Scientist: The target is a YokE-like PH domain-containing protein from Nitriliruptor sp.: MLRRTSHHLAAEEVLLGTAVGLEIDGRRRQVLLLTDQRVLRVGLRNDVPDELPVAGSRAAFAEVGGILTVSNAAGRLELRGVEPAAAGRVELLLGWHRSRLRSRATEDLRHVRIVPA

The starting nanobody, numbered sequentially along its chain: QVQLVESGGGLVQAGGSLRLACIASGRTDSIILMAWFRQAPGKEREFVAAIIWGTGETYYGESVKGRFTISRDNAKNTVYLQMNRLKPEDTAVYFCAAPGDDVDDYYGGDGGFFWGQGTQVTVSS

Modelled complex:
């Protein structure tokens, strides 16, 4: 095949939601970015963002400690002290994306906009 | 704490351009990212663009991708939003936002972000 299959992931990547929290075992601030392709955890220092693909990932939230966990078979991302509303939006969007995998033939696009209150 | 001040809004014809600026002051040494959101009357606030401070990576909402560009001026703690090919649907108050920098500031009232006052952008047809 001579045609490049280059996919401009960054150019087509859409940010759907965010959640702010702290490292589980520290005091550093962390920001979770949920896009239509991946979940990233971004920190303040020179840390390389950790990421998981949205495909195959699920989220869980524990109100005690405000612990948001996004996980799949290969790994997980966790934050503590996350606002319940932000965590709920992440759970909702990941659930929405998982259901879209079953309906790929319909080409439904994400119309849900997630905006911090 | 961090204070955010937006500027650059105004009235512009469809197809035109505007450049918004957001100047951060105060405790700017803890900025993880800066973002732009917008809110049209009667609608929920929606994400527009974000730039990660450490890596410079940028992210855009679907409705603005390819038309808007977020950028940063490290020397001035300033983030810009270059808005090209504006449409009437882009009419909104545009807000600059950054995550709170205090570990105990769990609820800034807005998902852990501090917000500027907003700047009005009106795109006429």
């Amino acid at each position: 095949m001579l045609r490049r299959t280059s996919h401009h992931l960054a150019a087509e990547e859409v940010l759907l939601g965010t959640a702010v929290g702290l490292e589980i075992d520290g005091r550093r601030r962390q920001v979770l970015l949920l896009t239509d392709q991946r979940v990233l955890r971004v920190g303040l220092r020179n840390d390389v963002p950790d990421e998981l693909p949205v495909a195959g990932s699920r989220a869980a939230f524990a109100e005690v400690g405000g612990i948001l966990t996004v996980s799949n078979a290969a790994g997980r991302l966790e934050l503590r002290g996350v606002e319940p509303a932000a965590a709920g939006r992440v759970e909702l969007l990941l659930g929405w994306h998982r259901s879209r995998l079953r309906s790929r033939a319909t080409e439904d696009l994400r119309h849900v906009r997630i905006v911090p209150a | 704490q961090v204070q955010l001040v937006e500027s650059g809004g105004g009235l512009v014809q469809a197809g035109g351009s505007l450049r918004l600026a957001c100047i951060a002051s105060g405790r700017t040494d803890s900025i993880i990212l800066m973002a732009w959101f917008r809110q049209a009357p009667g609608k929920e606030r929606e994400f527009v663009a974000a730039i990660i401070w450490g890596t410079g990576e940028t992210y855009y909402g679907e409705s603005v991708k390819g038309r808007f560009t977020i950028s940063r001026d490290n020397a001035k703690n300033t983030v810009y939003l270059q808005m090209n090919r504006l449409k009437p649907e882009d009419t909104a108050v545009y807000f600059c936002a950054a995550p709170g920098d205090d570990v105990d500031d769990y609820y800034g009232g807005d998902g852990g972000f501090f917000w500027g006052q907003g700047t009005q952008v009106t795109v006429s047809s």

Colleague: Structures and binding effects are all computed, not measured, and may be mistaken.

Scientist: Take D to M at position 29 in CDR1 and T to M at 55 in CDR2. The originals graze target L44 and P49, respectively. Is this mutant predicted to bind better?

Colleague: No, far worse, with no reliable pose. Such faint original contacts don't explain why.

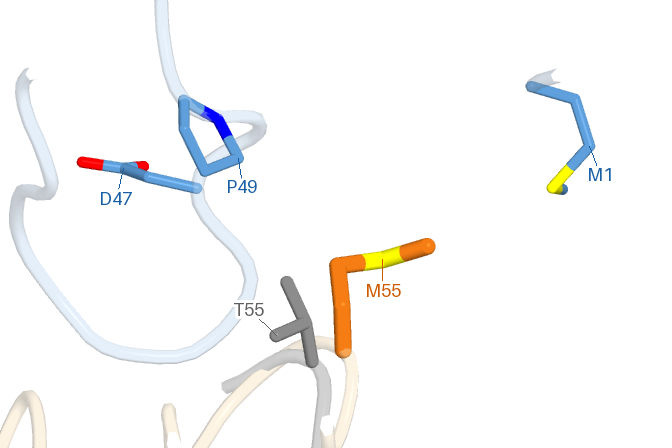
T to M at 55 near target D47 and P49, with the old side chain gray, the new orange and target residues blue. Only one of the repeated predictions is pictured each time, with dashes for its possible hydrogen bonds; the text goes by what most predictions agree on, which may be fewer bonds.

Scientist: I52 in CDR2 rests on target L33 and V42, while G100 in CDR3 makes a backbone hydrogen bond to target R29. Do I to A at 52 and G to E at 100 leave binding unchanged?

Colleague: No, predicted binding plummets, and the pose is uncertain. Alanine may underfill that hydrophobic patch, though the glutamate could also matter.

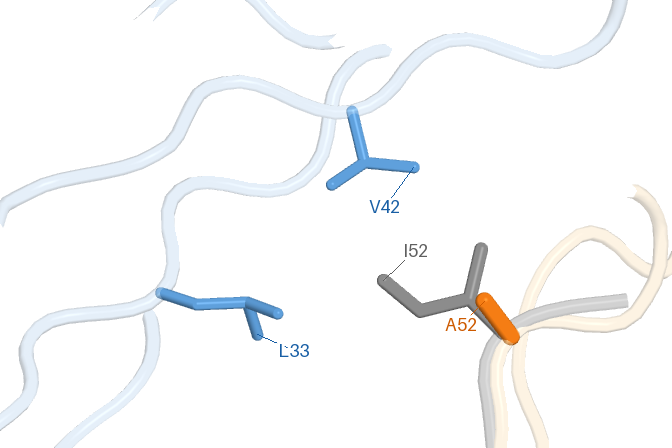
I to A at 52, overlaid on the earlier pose, with target L33 and V42.

Scientist: I'm tempted to skip I to W at 52, on that same patch, with G to F at 112 in CDR3, which brushes target V20 and E83. Would I miss a better binder?

Colleague: No, predicted binding is far weaker, without a dependable pose. Either ring might be too bulky.

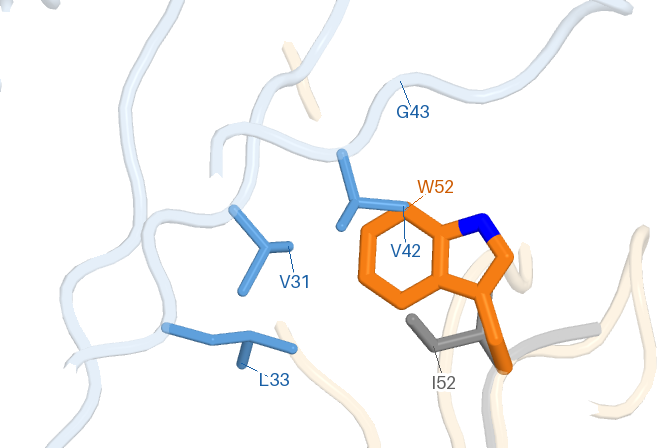
I to W at 52, overlaid on the earlier pose, with target V31, L33, V42 and G43.

Scientist: In CDR3, P99 lies against target V20 and V31, and G108 has no lasting contact. How do P to V at 99 and G to Y at 108 compare?

Colleague: Modelled binding is tighter, so both carry forward. V99 keeps those contacts, and both new side chains lie against target R29, perhaps burying its long hydrocarbon stem. Binder D101 also gains a salt bridge to target R28.

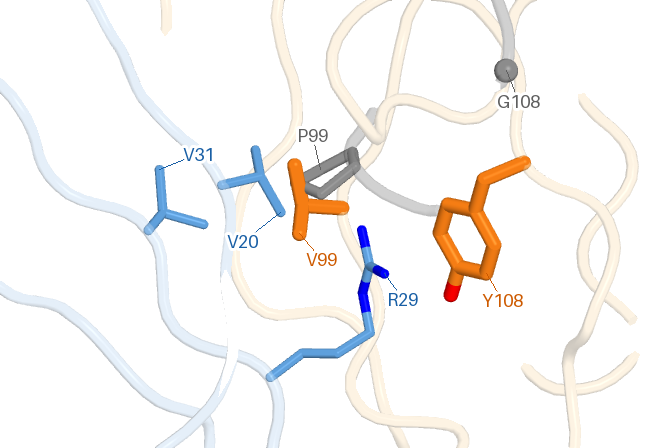
P to V at 99 and G to Y at 108, with target V20, R29 and V31.

Scientist: Next, I to F at 32 in CDR1 and G to I at 100. I32 touches target R29, V42, G43 and L44, and G100 has its backbone bond to R29. Is this predicted to beat the best design so far?

Colleague: No, it does far worse and finds no convincing pose. Phenylalanine may crowd a snug site, but the mutations aren't separated.

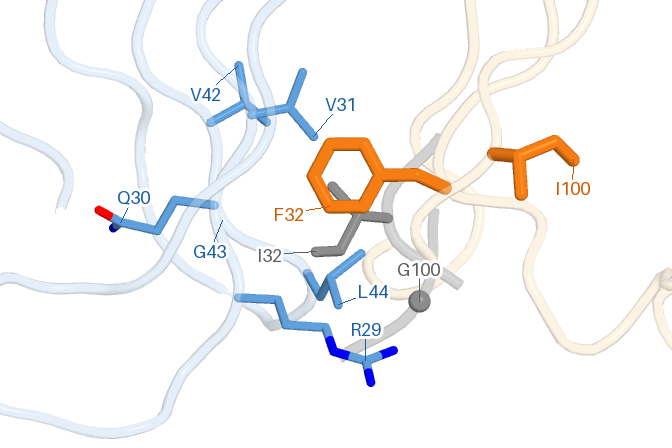
I to F at 32 and G to I at 100, with target R29, V31, V42, G43 and L44.

Scientist: Y108 leans on target R29, and D110 in CDR3 has no stable partner. Do Y to H at 108 and D to E at 110 leave binding unchanged?

Colleague: Yes, the prediction is about the same, so neither is kept. Histidine still covers target R29, suggesting another flat ring can serve, and E110 stays unengaged.

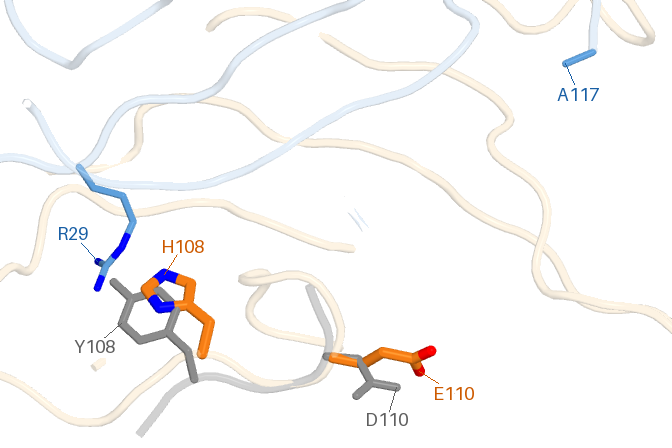
Y to H at 108 and D to E at 110, with target R29 and A117.

Scientist: Would skipping G to K at 54 and G to L at 100 cost me a better binder? G54, in CDR2, has no regular contact, and G100 bonds to target R29.

Colleague: Yes, predicted binding improves, and both stay. K54 forms a salt bridge with target D47 and a hydrogen bond to target L44's backbone, while L100 only skims R29. The lysine is the plausible source, though it isn't isolated. Evidently position 100 needn't be glycine.

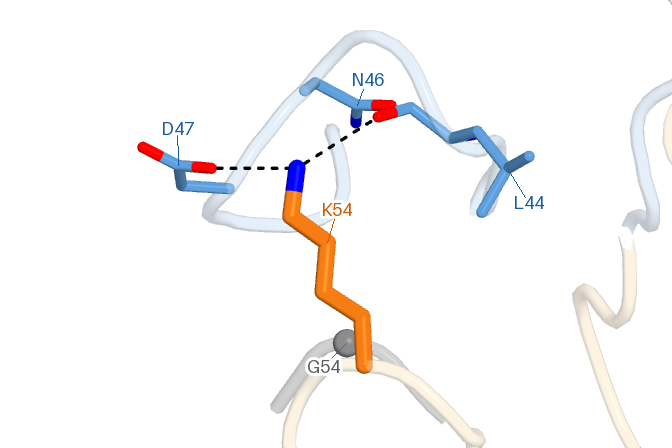
G to K at 54, with target L44, N46 and D47.

Scientist: How do Y to E at 108 and G to F at 111 compare with the best design so far? Y108 covers target R29, and the backbone of G111, in CDR3, hydrogen-bonds to target E83.

Colleague: Binding is predicted to weaken. F111 touches target E83, A85 and A86 but loses the hydrogen bond. E108 leaves R29 and grazes E83, another acid. The added surface probably can't repay those losses.

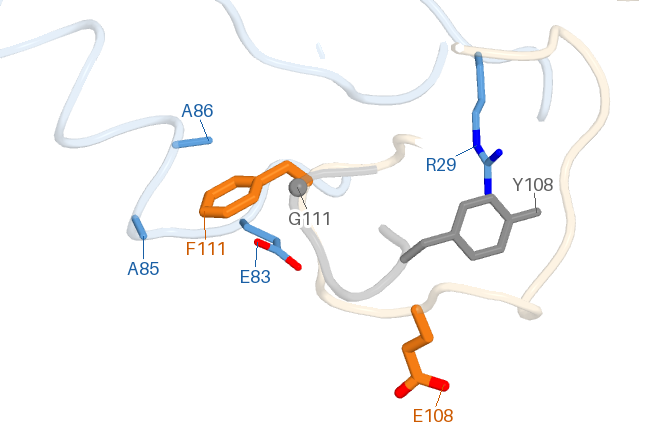
Y to E at 108 and G to F at 111, with target R29, E83, A85 and A86.

Scientist: Consider I to L at 31 in CDR1 and Y to M at 59 in CDR2. I31 skims target L44, while Y59 spans target E13, L15, L33, T35 and L40. Is this mutant predicted to be better?

Colleague: No, comparable, so neither is adopted. L31 remains peripheral, and M59 keeps all those contacts except E13. A long hydrophobic side chain seems sufficient there.

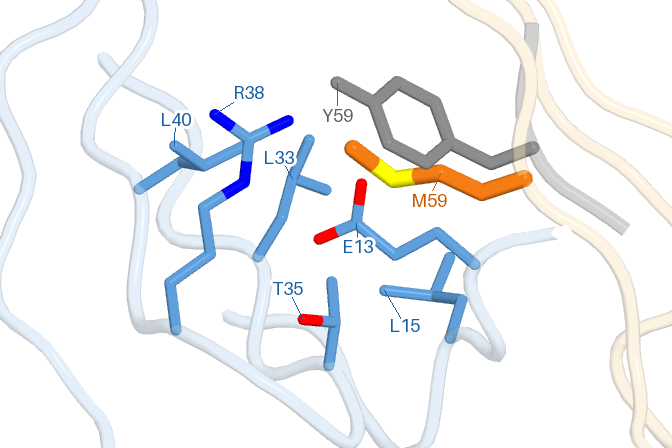
Y to M at 59, with target E13, L15, L33, T35, R38 and L40.

Scientist: Do Y to S at 59, on that same surface, and D to N at 110, which now brushes target E83, leave binding unchanged?

Colleague: No, computed binding falls steeply, with no trustworthy pose. Serine is probably too small and polar to cover the leucines as tyrosine and methionine do, though N110 may contribute.

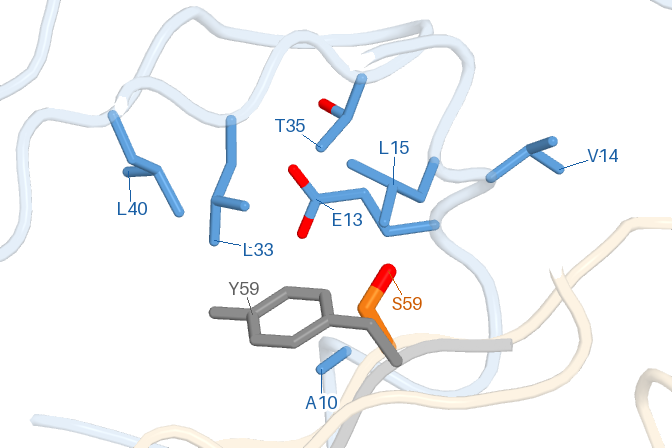
Y to S at 59, with target E13, L15, L33, T35 and L40.

Scientist: In CDR3, V103 contacts target R27 and R28, and F113 contacts target V20. If I skip V to T at 103 and F to Y at 113, do I miss a better binder?

Colleague: Yes, this one is predicted to bind better, and both carry forward. T103 stays against target R27 and makes a backbone hydrogen bond to R29. Y113 keeps target V20 and hydrogen-bonds to T18. Similar shapes with added hydroxyls seem to suit these partly polar sites, even though binder D110 now sits near the like-charged target E83.

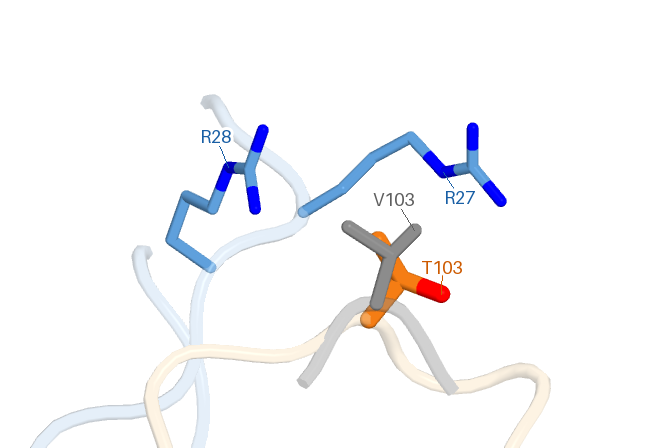
V to T at 103, with target R27 and R28.

Scientist: How do D to N at 101 and T to I at 103 compare? D101 forms salt bridges with target R28 and R45 and touches L44, while T103 engages target R27 and R29.

Colleague: Modelled binding is weaker. N101 hydrogen-bonds to target R29's backbone but loses both salt bridges. I103 keeps only target R27, and binder D102 loses its bonds to R29. Removing an acid among arginines is a likely cost.

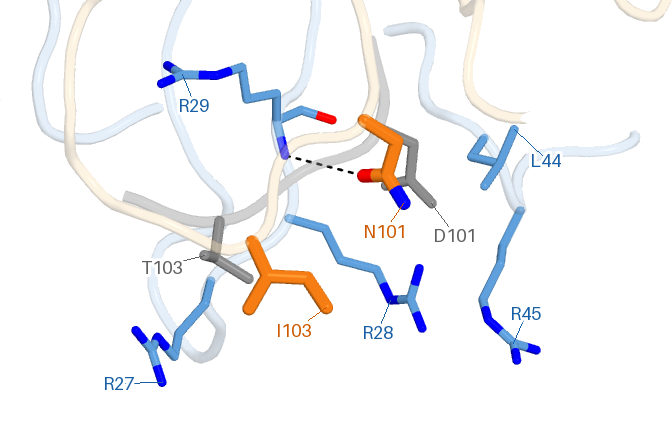
D to N at 101 and T to I at 103, with target R27, R28, R29, L44 and R45.

Scientist: Now D to F at 101, the same salt-bridging residue, and Y to V at 106 in CDR3, whose backbone hydrogen-bonds to target R29. Is this predicted to be the better binder?

Colleague: No, far worse. F101 rests on target R28, G43 and L44 without salt bridges, and V106 hardly reaches R29. Hydrophobic contact apparently can't replace this polar network.

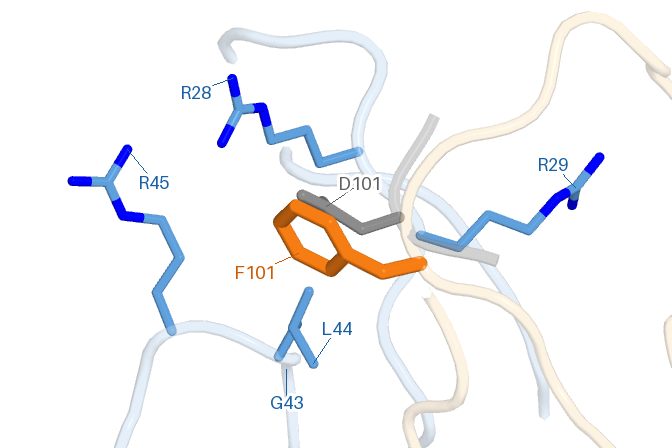
D to F at 101, with target R28, R29, G43, L44 and R45.

Scientist: K54 pairs with target D47 and bonds to the backbone of target L44 and N46, while Y113 engages target T18 and V20. Do K to S at 54 and Y to F at 113 leave binding unchanged?

Colleague: No, predicted binding drops. S54 makes no sustained contact, and F113 only grazes its two partners. That fits a role for the lysine, the hydroxyl or both.

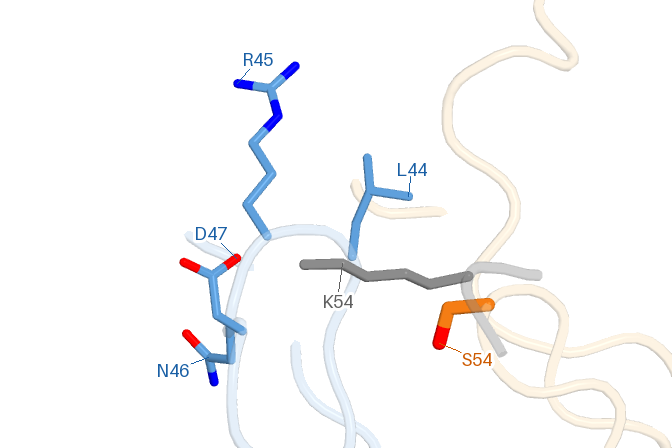
K to S at 54, with target L44, R45, N46 and D47.

Scientist: S30 in CDR1 brushes target L44, and I52 sits on target L33 and V42. Would skipping S to Y at 30 and I to Y at 52 mean missing a better binder?

Colleague: No, binding is expected to decline. Y30 remains marginal. Y52 keeps target V42 and hydrogen-bonds to G43's backbone but loses target L33. Isoleucine seems to fit better than alanine or either aromatic, although each came with a second mutation.

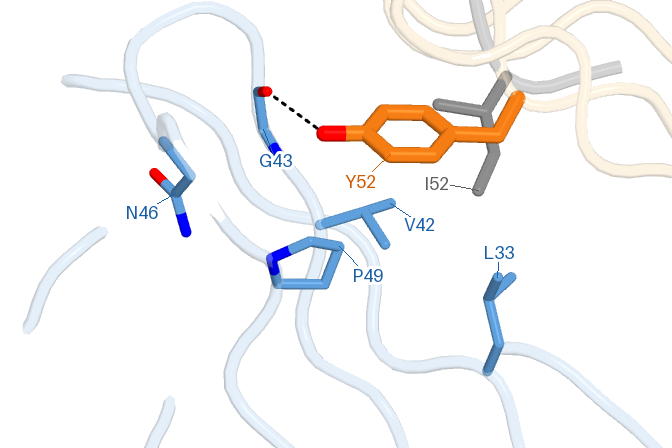
I to Y at 52, with target L33, V42, G43, N46 and P49.

Scientist: Which design is best overall?

Colleague: The one carrying K54, V99, L100, T103, Y108 and Y113. It is predicted to bind far better than the start, with moderate confidence in its interface: QVQLVESGGGLVQAGGSLRLACIASGRTDSIILMAWFRQAPGKEREFVAAIIWKTGETYYGESVKGRFTISRDNAKNTVYLQMNRLKPEDTAVYFCAAVLDDTDDYYYGDGGYFWGQGTQVTVSS

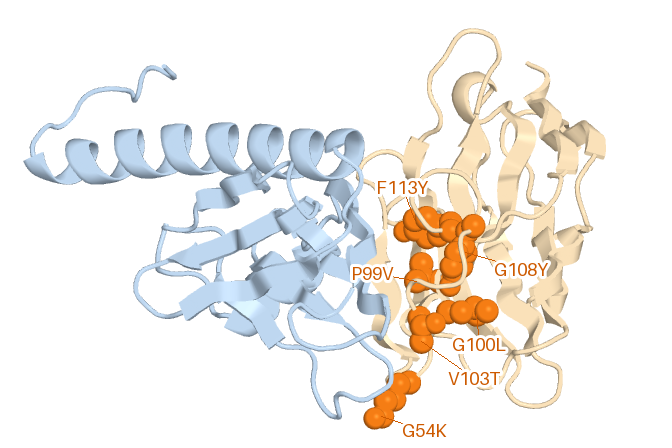
The final complex, with the target pale blue, the binder pale orange and changed side chains as orange spheres.

Scientist: What does this target want from a binder?

Colleague: The predictions favor hydrophobic cover over its strands: binder I32 and I52 around target V42, V99 over target V20 and V31, and tyrosine or methionine at 59 over target L15, L33 and L40.

Around that, they favor complementary charges: binder D101, D102, D104 and D105 facing the target's arginines, and K54 facing target D47. A flat ring at 108 suits target R29, while binder T103 and Y113 supply hydrogen bonds.

With the caveat that mutations came in pairs, they argue against aromatics at binder positions 32, 52 and 111, small residues at 52 or 59, and losing the charge at 54 or 101.